The surface this nanobody covered, on a bacterial acyltransferase, was a patch of beta strands and their neighbouring loops, with a little helix at the margin. Every structure and outcome here was computed, and no binding was measured in an experiment.

Here is the target: MQTPQSEILPYQISFPGLPLAVYRELAAHLRQVEGVEPYLIPQQSREFDYNQSQIEGLWIQFGENADSTCRQRVDQILAYYRNRYCSG

And here is the starting nanobody: QVQLVESGGGLVQPGGSLRLSCAASGITSDIYIAGWYRQAPGKQRELVARSLTGRPPTYADSVKGRFTISRDNDKSTVYLQMNSLKPEDTAVYYCNIETPNKYDDLVQSSWGQGTQVTVSS

This is the structural model for those sequences.
Amino acid sequence: MQTPQSEILPYQISFPGLPLAVYRELAAHLRQVEGVEPYLIPQQSREFDYNQSQIEGLWIQFGENADSTCRQRVDQILAYYRNRYCSG
Amino acid sequence: QVQLVESGGGLVQPGGSLRLSCAASGITSDIYIAGWYRQAPGKQRELVARSLTGRPPTYADSVKGRFTISRDNDKSTVYLQMNSLKPEDTAVYYCNIETPNKYDDLVQSSWGQGTQVTVSS
């Protein structure tokens, strides 16, 4: 029995307070990793407010050409942005 | 454009069962995130069940053990099996599907128009 090498489960992350422009930059960097497919999650607002209806997070999924190192590379990119833009 | 049509609602006695279906059209990818929400008169819409690919489903405490969410990606359909129904389950039930869109790199959220479930003797 063998676990499929391409079974890297998608997941969702959020950086509270991160501006739209930085989310777009982060997504662009993630997209450069072969096999990594990031998607922006728009804020789902119950009350309309253009300045508050931005991005609530990223959905990160992996294509069929993702290899076993993709998650580590994603984690490294996420850590860079967390350290640069977040105080936690 | 993604469109969702809920069906399977109706009138049922307490203790009965219903199976809700949510048929999606216009989808160009597999369904990764699906959910069922409900809204009773005078109340806010609340999450009932949520299915995320690769994780166990989550349920509102009031329905755990009685409701089961499932998906059939070949039919682009999401289901909610509702057993042991109670009068407090009476509400309009809404399907929600979130799909990645490669053309704008956004997750798109889509909602149905709802199906009425009424539990009464």

Numbering runs sequentially along each chain, without an antibody scheme. At the outset, the binder's CDR1 and CDR2 leaned on the target's Trp59, while CDR3 formed backbone hydrogen bonds with the target's Leu40. Each design was built on the best so far, the incumbent, and compared with it.

We began with Y32D and P100L. The binder's Tyr32, in CDR1, had rested on the target's Trp59 and Gln61, and its Pro100, in CDR3, on the target's Tyr39. This was a poorer predicted binder. It had no reliable pose, so there were no new contacts to read, though a carboxylate seems an unlikely substitute for a ring lying against tryptophan.

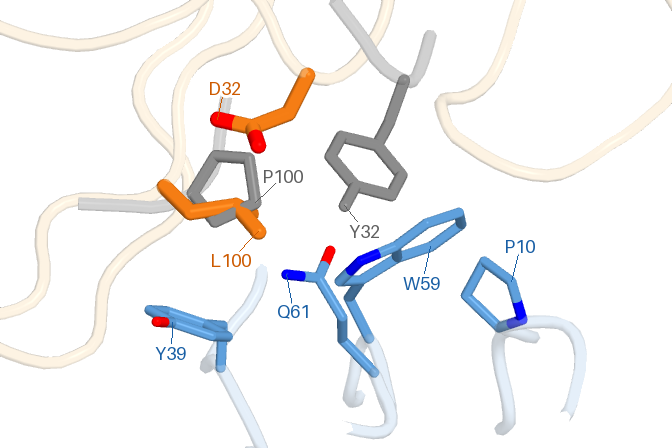
Y32D and P100L near the target's Tyr39, Trp59 and Gln61, with old side chains in gray, new ones in orange and target residues in blue. Each close-up shows one of several predicted models, with close polar atoms joined by dashes; only those that persist from model to model count as bonds in the text.

Next, Y32R replaced the same tyrosine, alongside S109F at a CDR3 serine that had only grazed the target's Gln44. The design underperformed in silico. Its placement was again uncertain, and either change could have been responsible.

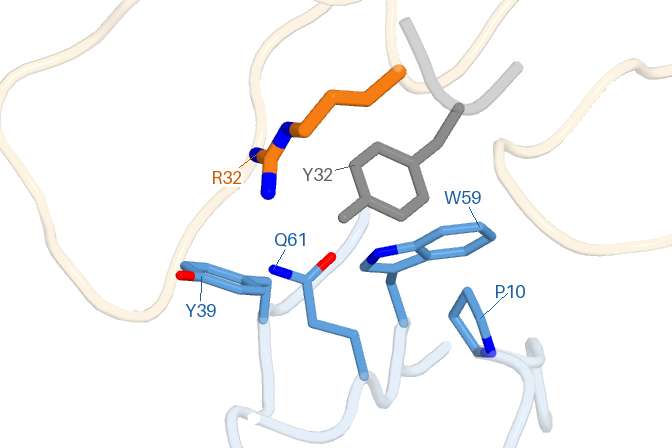
Y32R with the target's Tyr39, Trp59 and Gln61.

I33Y and P100V altered a CDR1 isoleucine lying against the target's Trp59 and the proline beside its Tyr39. Together they were expected to reduce affinity. No convincing pose emerged; tyrosine may have been too bulky, or CDR3 may have missed the proline's stiffness.

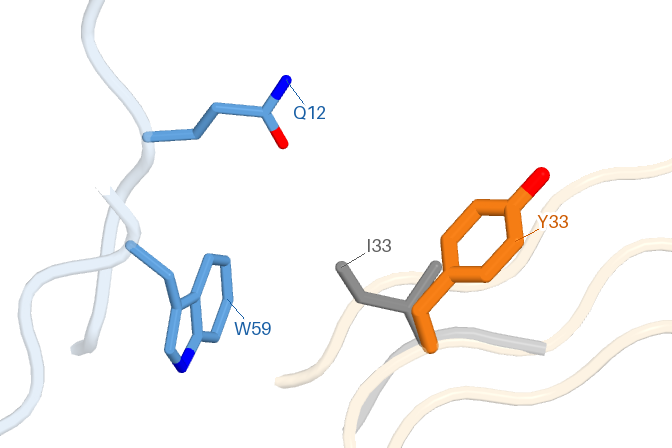
I33Y, laid onto the earlier design's pose, beside the target's Gln12 and Trp59.

Then came E98M and D105G, both in CDR3. Glu98 had just brushed the target's Gln44, while Asp105 had packed and formed a salt bridge with the target's Arg31, besides bonding backbone to backbone with Leu40. The pair was predicted to stabilize the complex greatly, and became the incumbent.

Met98 now packed against Gln44, and Gly105 kept only the backbone bond. The binder's Ile31 reached the target's Pro10 and Trp59, and its Pro100 also met Trp59. Methionine is cheaper to bury than glutamate, and glycine may have let the loop settle, but the credit could not be divided. Notice that a salt bridge was given up along the way.

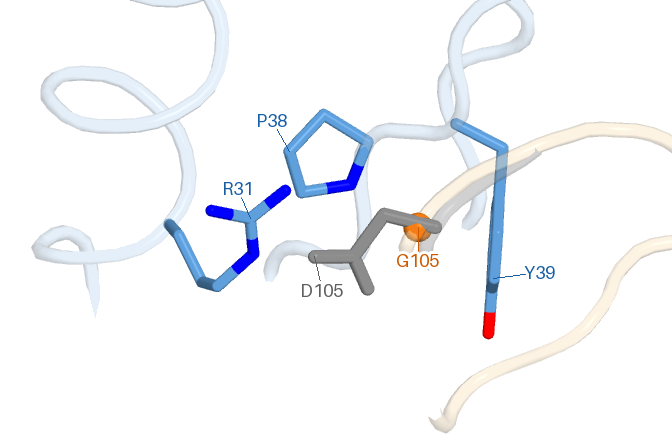
D105G with the target's Arg31, Pro38 and Tyr39.

L106I and V107L followed, further along CDR3. Leu106 had touched the target's Leu40; Val107 had bonded to the Leu40 backbone and packed on Leu40, Ile41 and Trp59. The result outperformed the incumbent in silico, and both changes were carried forward.

Ile106 spread across Leu40, Pro42 and Ile55, while Leu107 kept the backbone bond and shifted its packing to Tyr39. The binder's Tyr32 settled against the target's Tyr39, Trp59 and Gln61, although the contacts just gained by Ile31 and Pro100 disappeared. Both side chains stayed hydrophobic, so the gain probably came from a better fit of shapes.

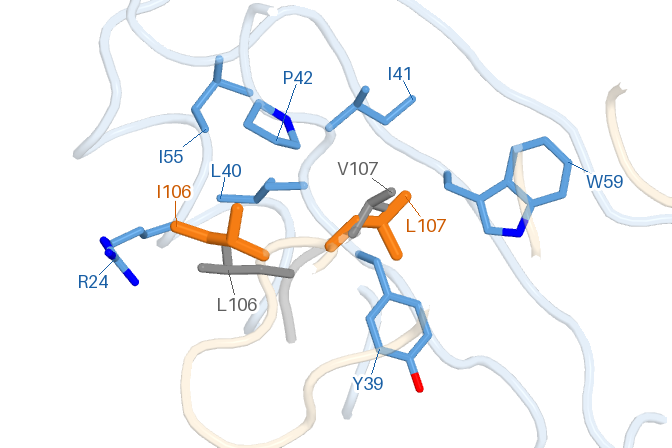
L106I and V107L among the target's Tyr39, Leu40, Ile41, Pro42, Ile55 and Trp59.

Y32I replaced that tyrosine, together with T53I at a CDR2 threonine on the fringe of the target's Pro10 and Trp59. This combination was expected to reduce affinity. Both isoleucines packed on Trp59, but position 32 no longer reached Tyr39 or Gln61, and the binder's Ile33 left Trp59. New contacts from the binder's Arg55 and Asp104 apparently did not make up for the missing ring.

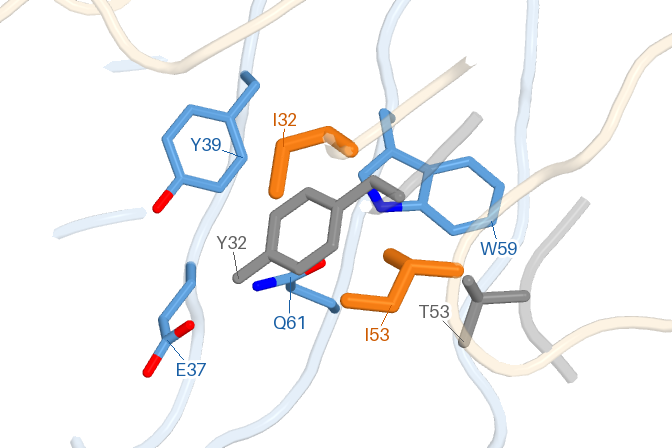
Y32I and T53I near the target's Tyr39, Trp59 and Gln61.

T53I was then paired with K102R, at a CDR3 lysine that lightly touched the target's Tyr39. Predicted affinity was essentially unchanged, and the incumbent stayed. Ile53 packed on Trp59, and Arg102 remained as peripheral as the lysine. T53I therefore looked tolerable, which pointed to Y32I as the likelier cause of the previous loss.

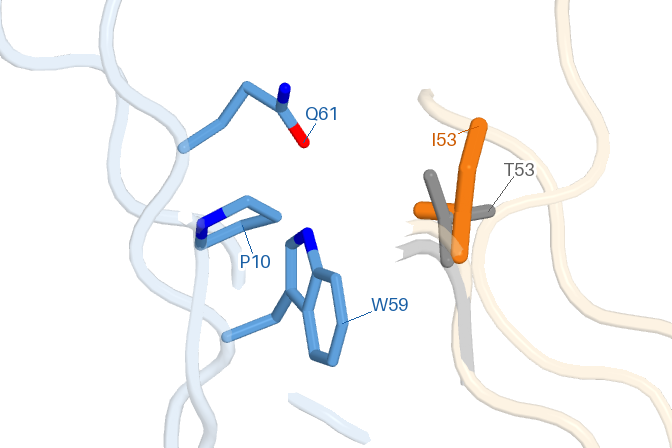
T53I beside the target's Pro10, Trp59 and Gln61.

Another design joined Y32I to L52I, at a CDR2 leucine that, like Tyr32, lay against the target's Trp59. It was a much poorer predicted binder. Both new residues touched Trp59, but the tyrosine's wider contacts were gone, as were those from the binder's Ile33 to Trp59, Arg55 to Pro10 and Trp111 to the target's Gln44. Moving the branch closer to the backbone at position 52 may have compounded the loss of the ring.

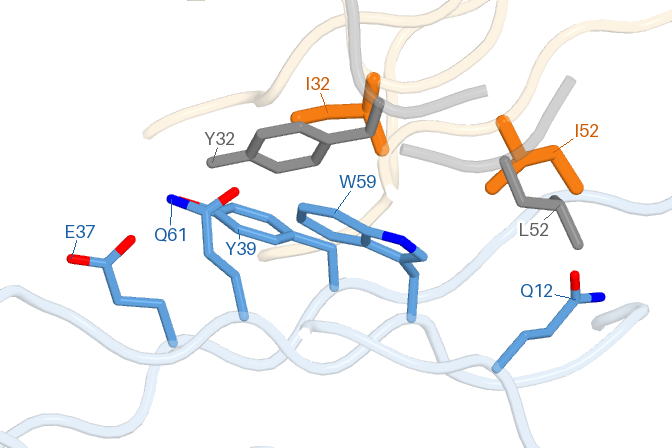
Y32I and L52I with the target's Tyr39, Trp59 and Gln61.

Y32I was also tried with S109P, where the binder's serine by now formed a hydrogen bond with the target's Gln44. These changes were predicted to destabilize the complex. Pro109 could not supply that bond and packed on the target's Pro42, which the binder's Ile106 vacated. Once more Ile32 reached only Trp59, suggesting that it was too short to span this patch.

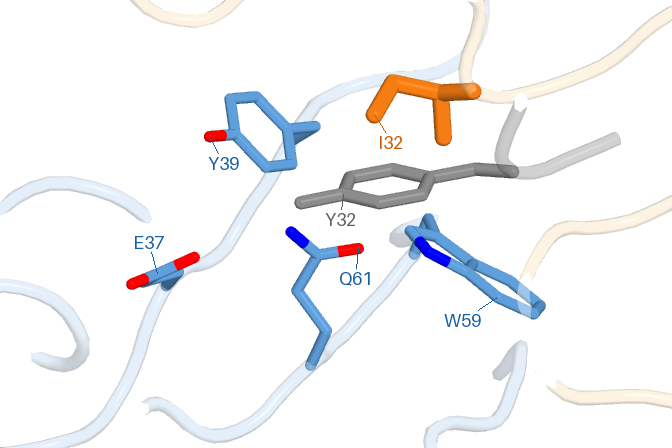
Y32I facing the target's Tyr39, Trp59 and Gln61.

With R50Q and G105Y, we turn to a CDR2 arginine that formed a salt bridge with the target's Glu56, and to the glycine bonded to the target's Leu40. The design underperformed badly in silico. Gln50 merely skimmed the target's Gln12, while Tyr105 kept the backbone bond and packed on Arg31. The lost charge pair was a plausible cause, as was a bulky residue where the loop may have preferred glycine.

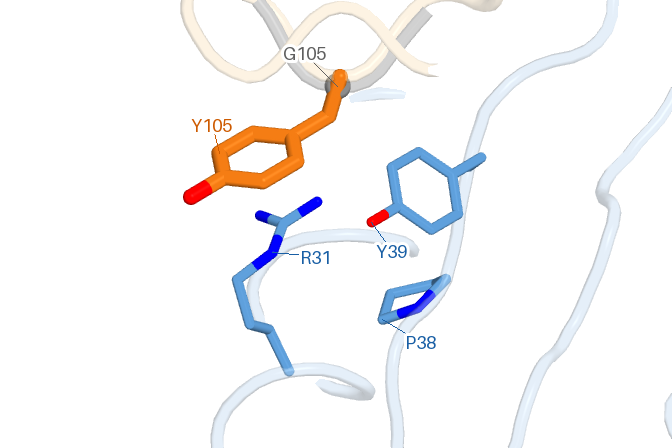
G105Y with the target's Arg31, Pro38 and Tyr39.

Y32P and I33A both fell in CDR1, where Tyr32 spanned the target's Tyr39, Trp59 and Gln61, and Ile33 touched its Ile41 and Trp59. They were expected to reduce affinity sharply. Pro32 held only Trp59, and Ala33 made no lasting contact. Shrinking both neighbours probably left this hydrophobic surface poorly covered.

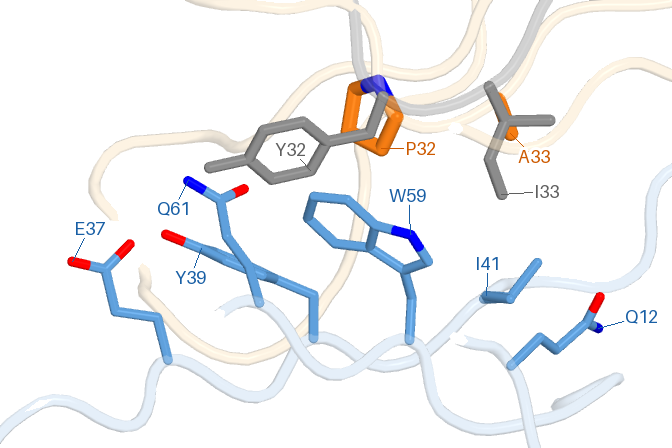
Y32P and I33A near the target's Tyr39, Ile41, Trp59 and Gln61.

Y32L and L107Y traded an aromatic and an aliphatic side chain between two binder positions that both touched the target's Tyr39, with Leu107 also bonded to Leu40. The exchange was predicted to destabilize the complex severely. No trustworthy pose remained, so the cause was unclear, though each site may need its own shape as well as hydrophobicity.

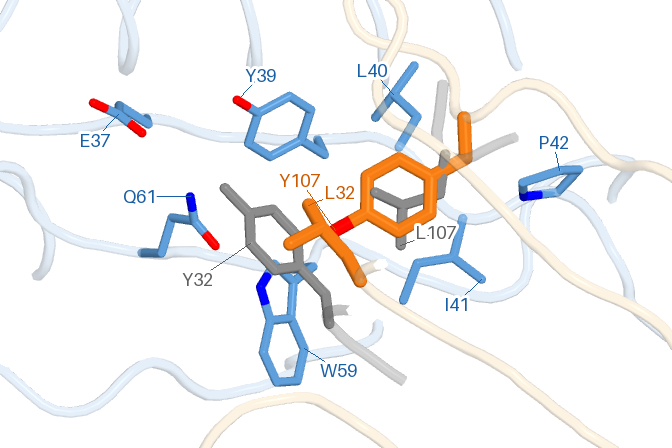
Y32L and L107Y with the target's Tyr39, Leu40, Ile41 and Trp59.

Y103R and D104A changed a CDR3 tyrosine with no persistent target contact and an aspartate that only glanced off the target's Arg24. This was a better predicted binder, and it took over as the incumbent. Neither new residue touched the target steadily. The binder's Leu107 gained Trp59, while its Ile33 lost Ile41. The contacts offered little explanation; an effect on loop shape or overall charge was possible.

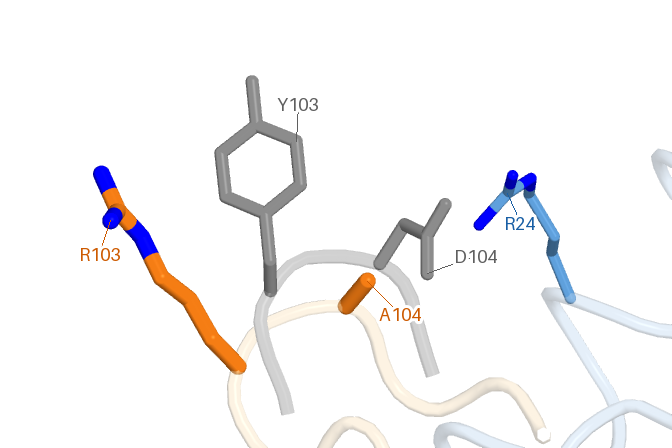
Y103R and D104A with the target's Arg24.

I106K and S109W replaced the isoleucine on the target's Leu40 and Pro42 and the serine bonded to its Gln44. The design fell far behind the incumbent in silico. Lys106 kept only Leu40. Trp109 packed on Pro42 and Gln44 without the serine's hydrogen bond, and the binder's Met98 lost Gln44, though its Tyr37 gained a bond there. A charge on a nonpolar patch and crowding near Gln44 could both have contributed.

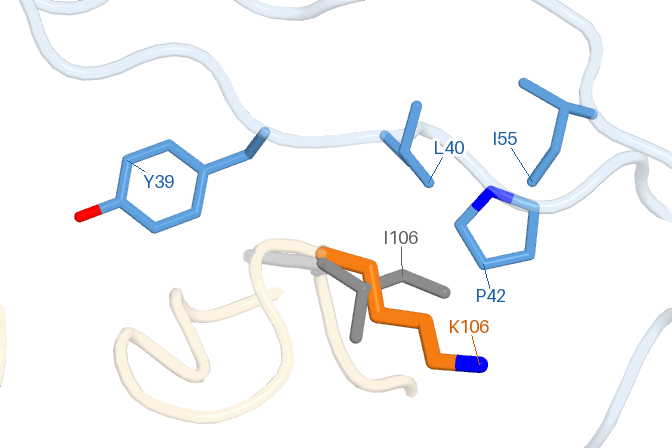
I106K beside the target's Leu40, Pro42 and Ile55.

Now consider R55S and L107D. The binder's Arg55, in CDR2, had bonded to the backbone of the target's Pro10, close to the like charge of Arg71. Its Leu107 had packed on Tyr39 and Trp59 and bonded to Leu40. The changes were expected to reduce affinity greatly. The pose became unreliable, and any relief of repulsion was presumably outweighed by the lost arginine bond or by a carboxylate facing aromatic rings.

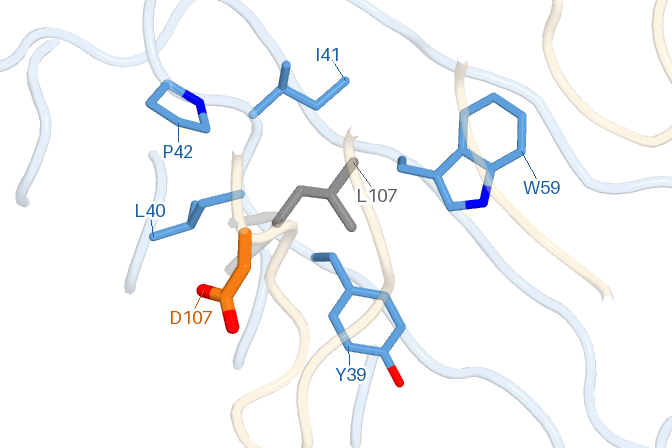
L107D, laid onto the earlier design's pose, among the target's Tyr39, Leu40, Ile41 and Trp59.

P100I and L107H altered two CDR3 residues that both lay against the target's Tyr39. The outcome was a far poorer predicted binder, again with no dependable pose. Histidine may have been too polar or the wrong shape for the leucine's place, but the proline was gone too.

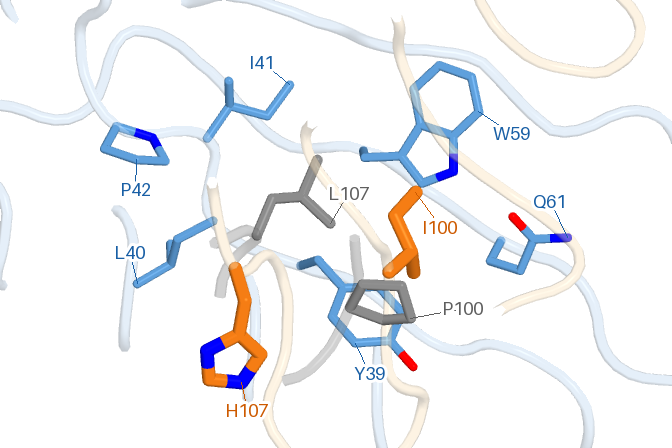
P100I and L107H, laid onto the earlier design's pose, near the target's Tyr39, Leu40 and Trp59.

T53F and M98K changed the threonine at the edge of the target's Pro10 and Trp59, and the methionine on its Ile41 and Gln44. They were predicted to destabilize the complex. Phe53 packed on Pro10 and Trp59, and Lys98 kept Ile41 and formed a hydrogen bond with Gln44. However, the framework contacts from the binder's Tyr37 to the target's Gln44, and from the binder's own Gln44 to the target's Glu47, were lost. The new contacts may not have repaid that loss or the cost of partly burying a charge.

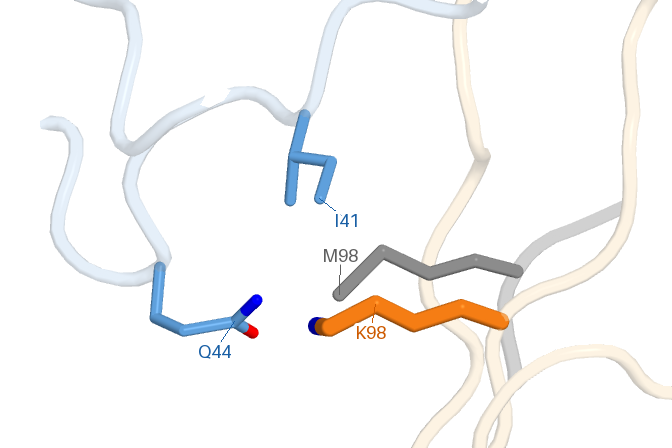
M98K with the target's Ile41 and Gln44.

Y32K and L52V returned to the tyrosine and leucine that shared the target's Trp59. The design underperformed in silico. Both replacements touched Trp59, but Lys32 missed Tyr39 and Gln61, and the same framework contacts vanished, along with the bond from the binder's Arg55 to Pro10. Touching the tryptophan alone, it seemed, did not replace the tyrosine's broad coverage.

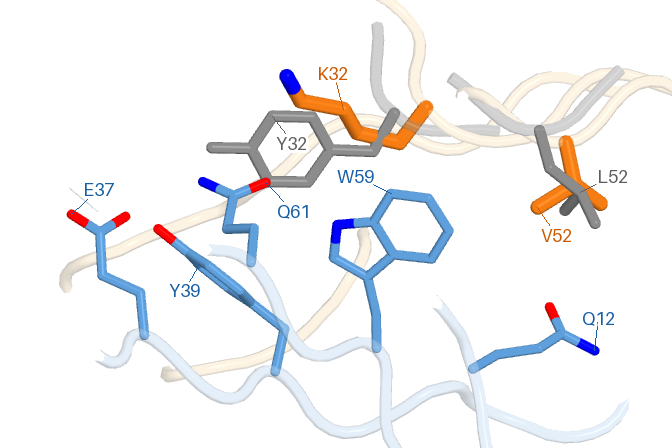
Y32K and L52V near the target's Tyr39, Trp59 and Gln61.

The best design overall thus carried E98M, Y103R, D104A, D105G, L106I and V107L, all in CDR3. It was a far better predicted binder than the start, with a confidently modelled interface.

Here is its sequence: QVQLVESGGGLVQPGGSLRLSCAASGITSDIYIAGWYRQAPGKQRELVARSLTGRPPTYADSVKGRFTISRDNDKSTVYLQMNSLKPEDTAVYYCNIMTPNKRAGILQSSWGQGTQVTVSS

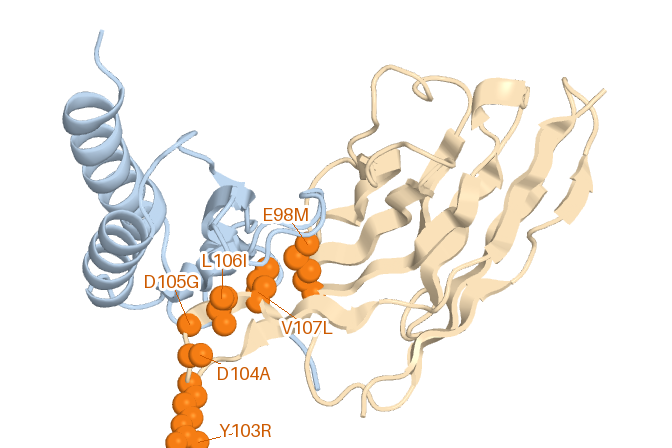
The whole final complex, with the target in pale blue, the binder in pale orange and side chains that differ from the start as orange spheres.

So what did this target want? The predictions favored close, largely hydrophobic cover for its Tyr39 and Trp59, supplied by the binder's Tyr32, Ile33, Leu52, Pro100 and Leu107. They favored backbone bonds to the target's Leu40 from Gly105 and Leu107, with isoleucine at 106 over Leu40 and Pro42, and methionine at 98 against Ile41 and Gln44. Around that core, the best design kept the binder's Arg50 paired with Glu56, Arg55 bonded to Pro10, and Ser109, Tyr37 and Trp111 gathered at the target's Gln44.

The predictions argued against charges at binder positions 32, 98, 106 and 107, and against any of the tested replacements for Tyr32, Pro100 or Ser109. Positions 53 and 102 looked more forgiving, and the acidic residues at 104 and 105 dispensable. Because changes always came in pairs, each of these preferences remains an inference, but the consistent message was that fitting the hydrophobic core counted for more than adding contacts at its edge.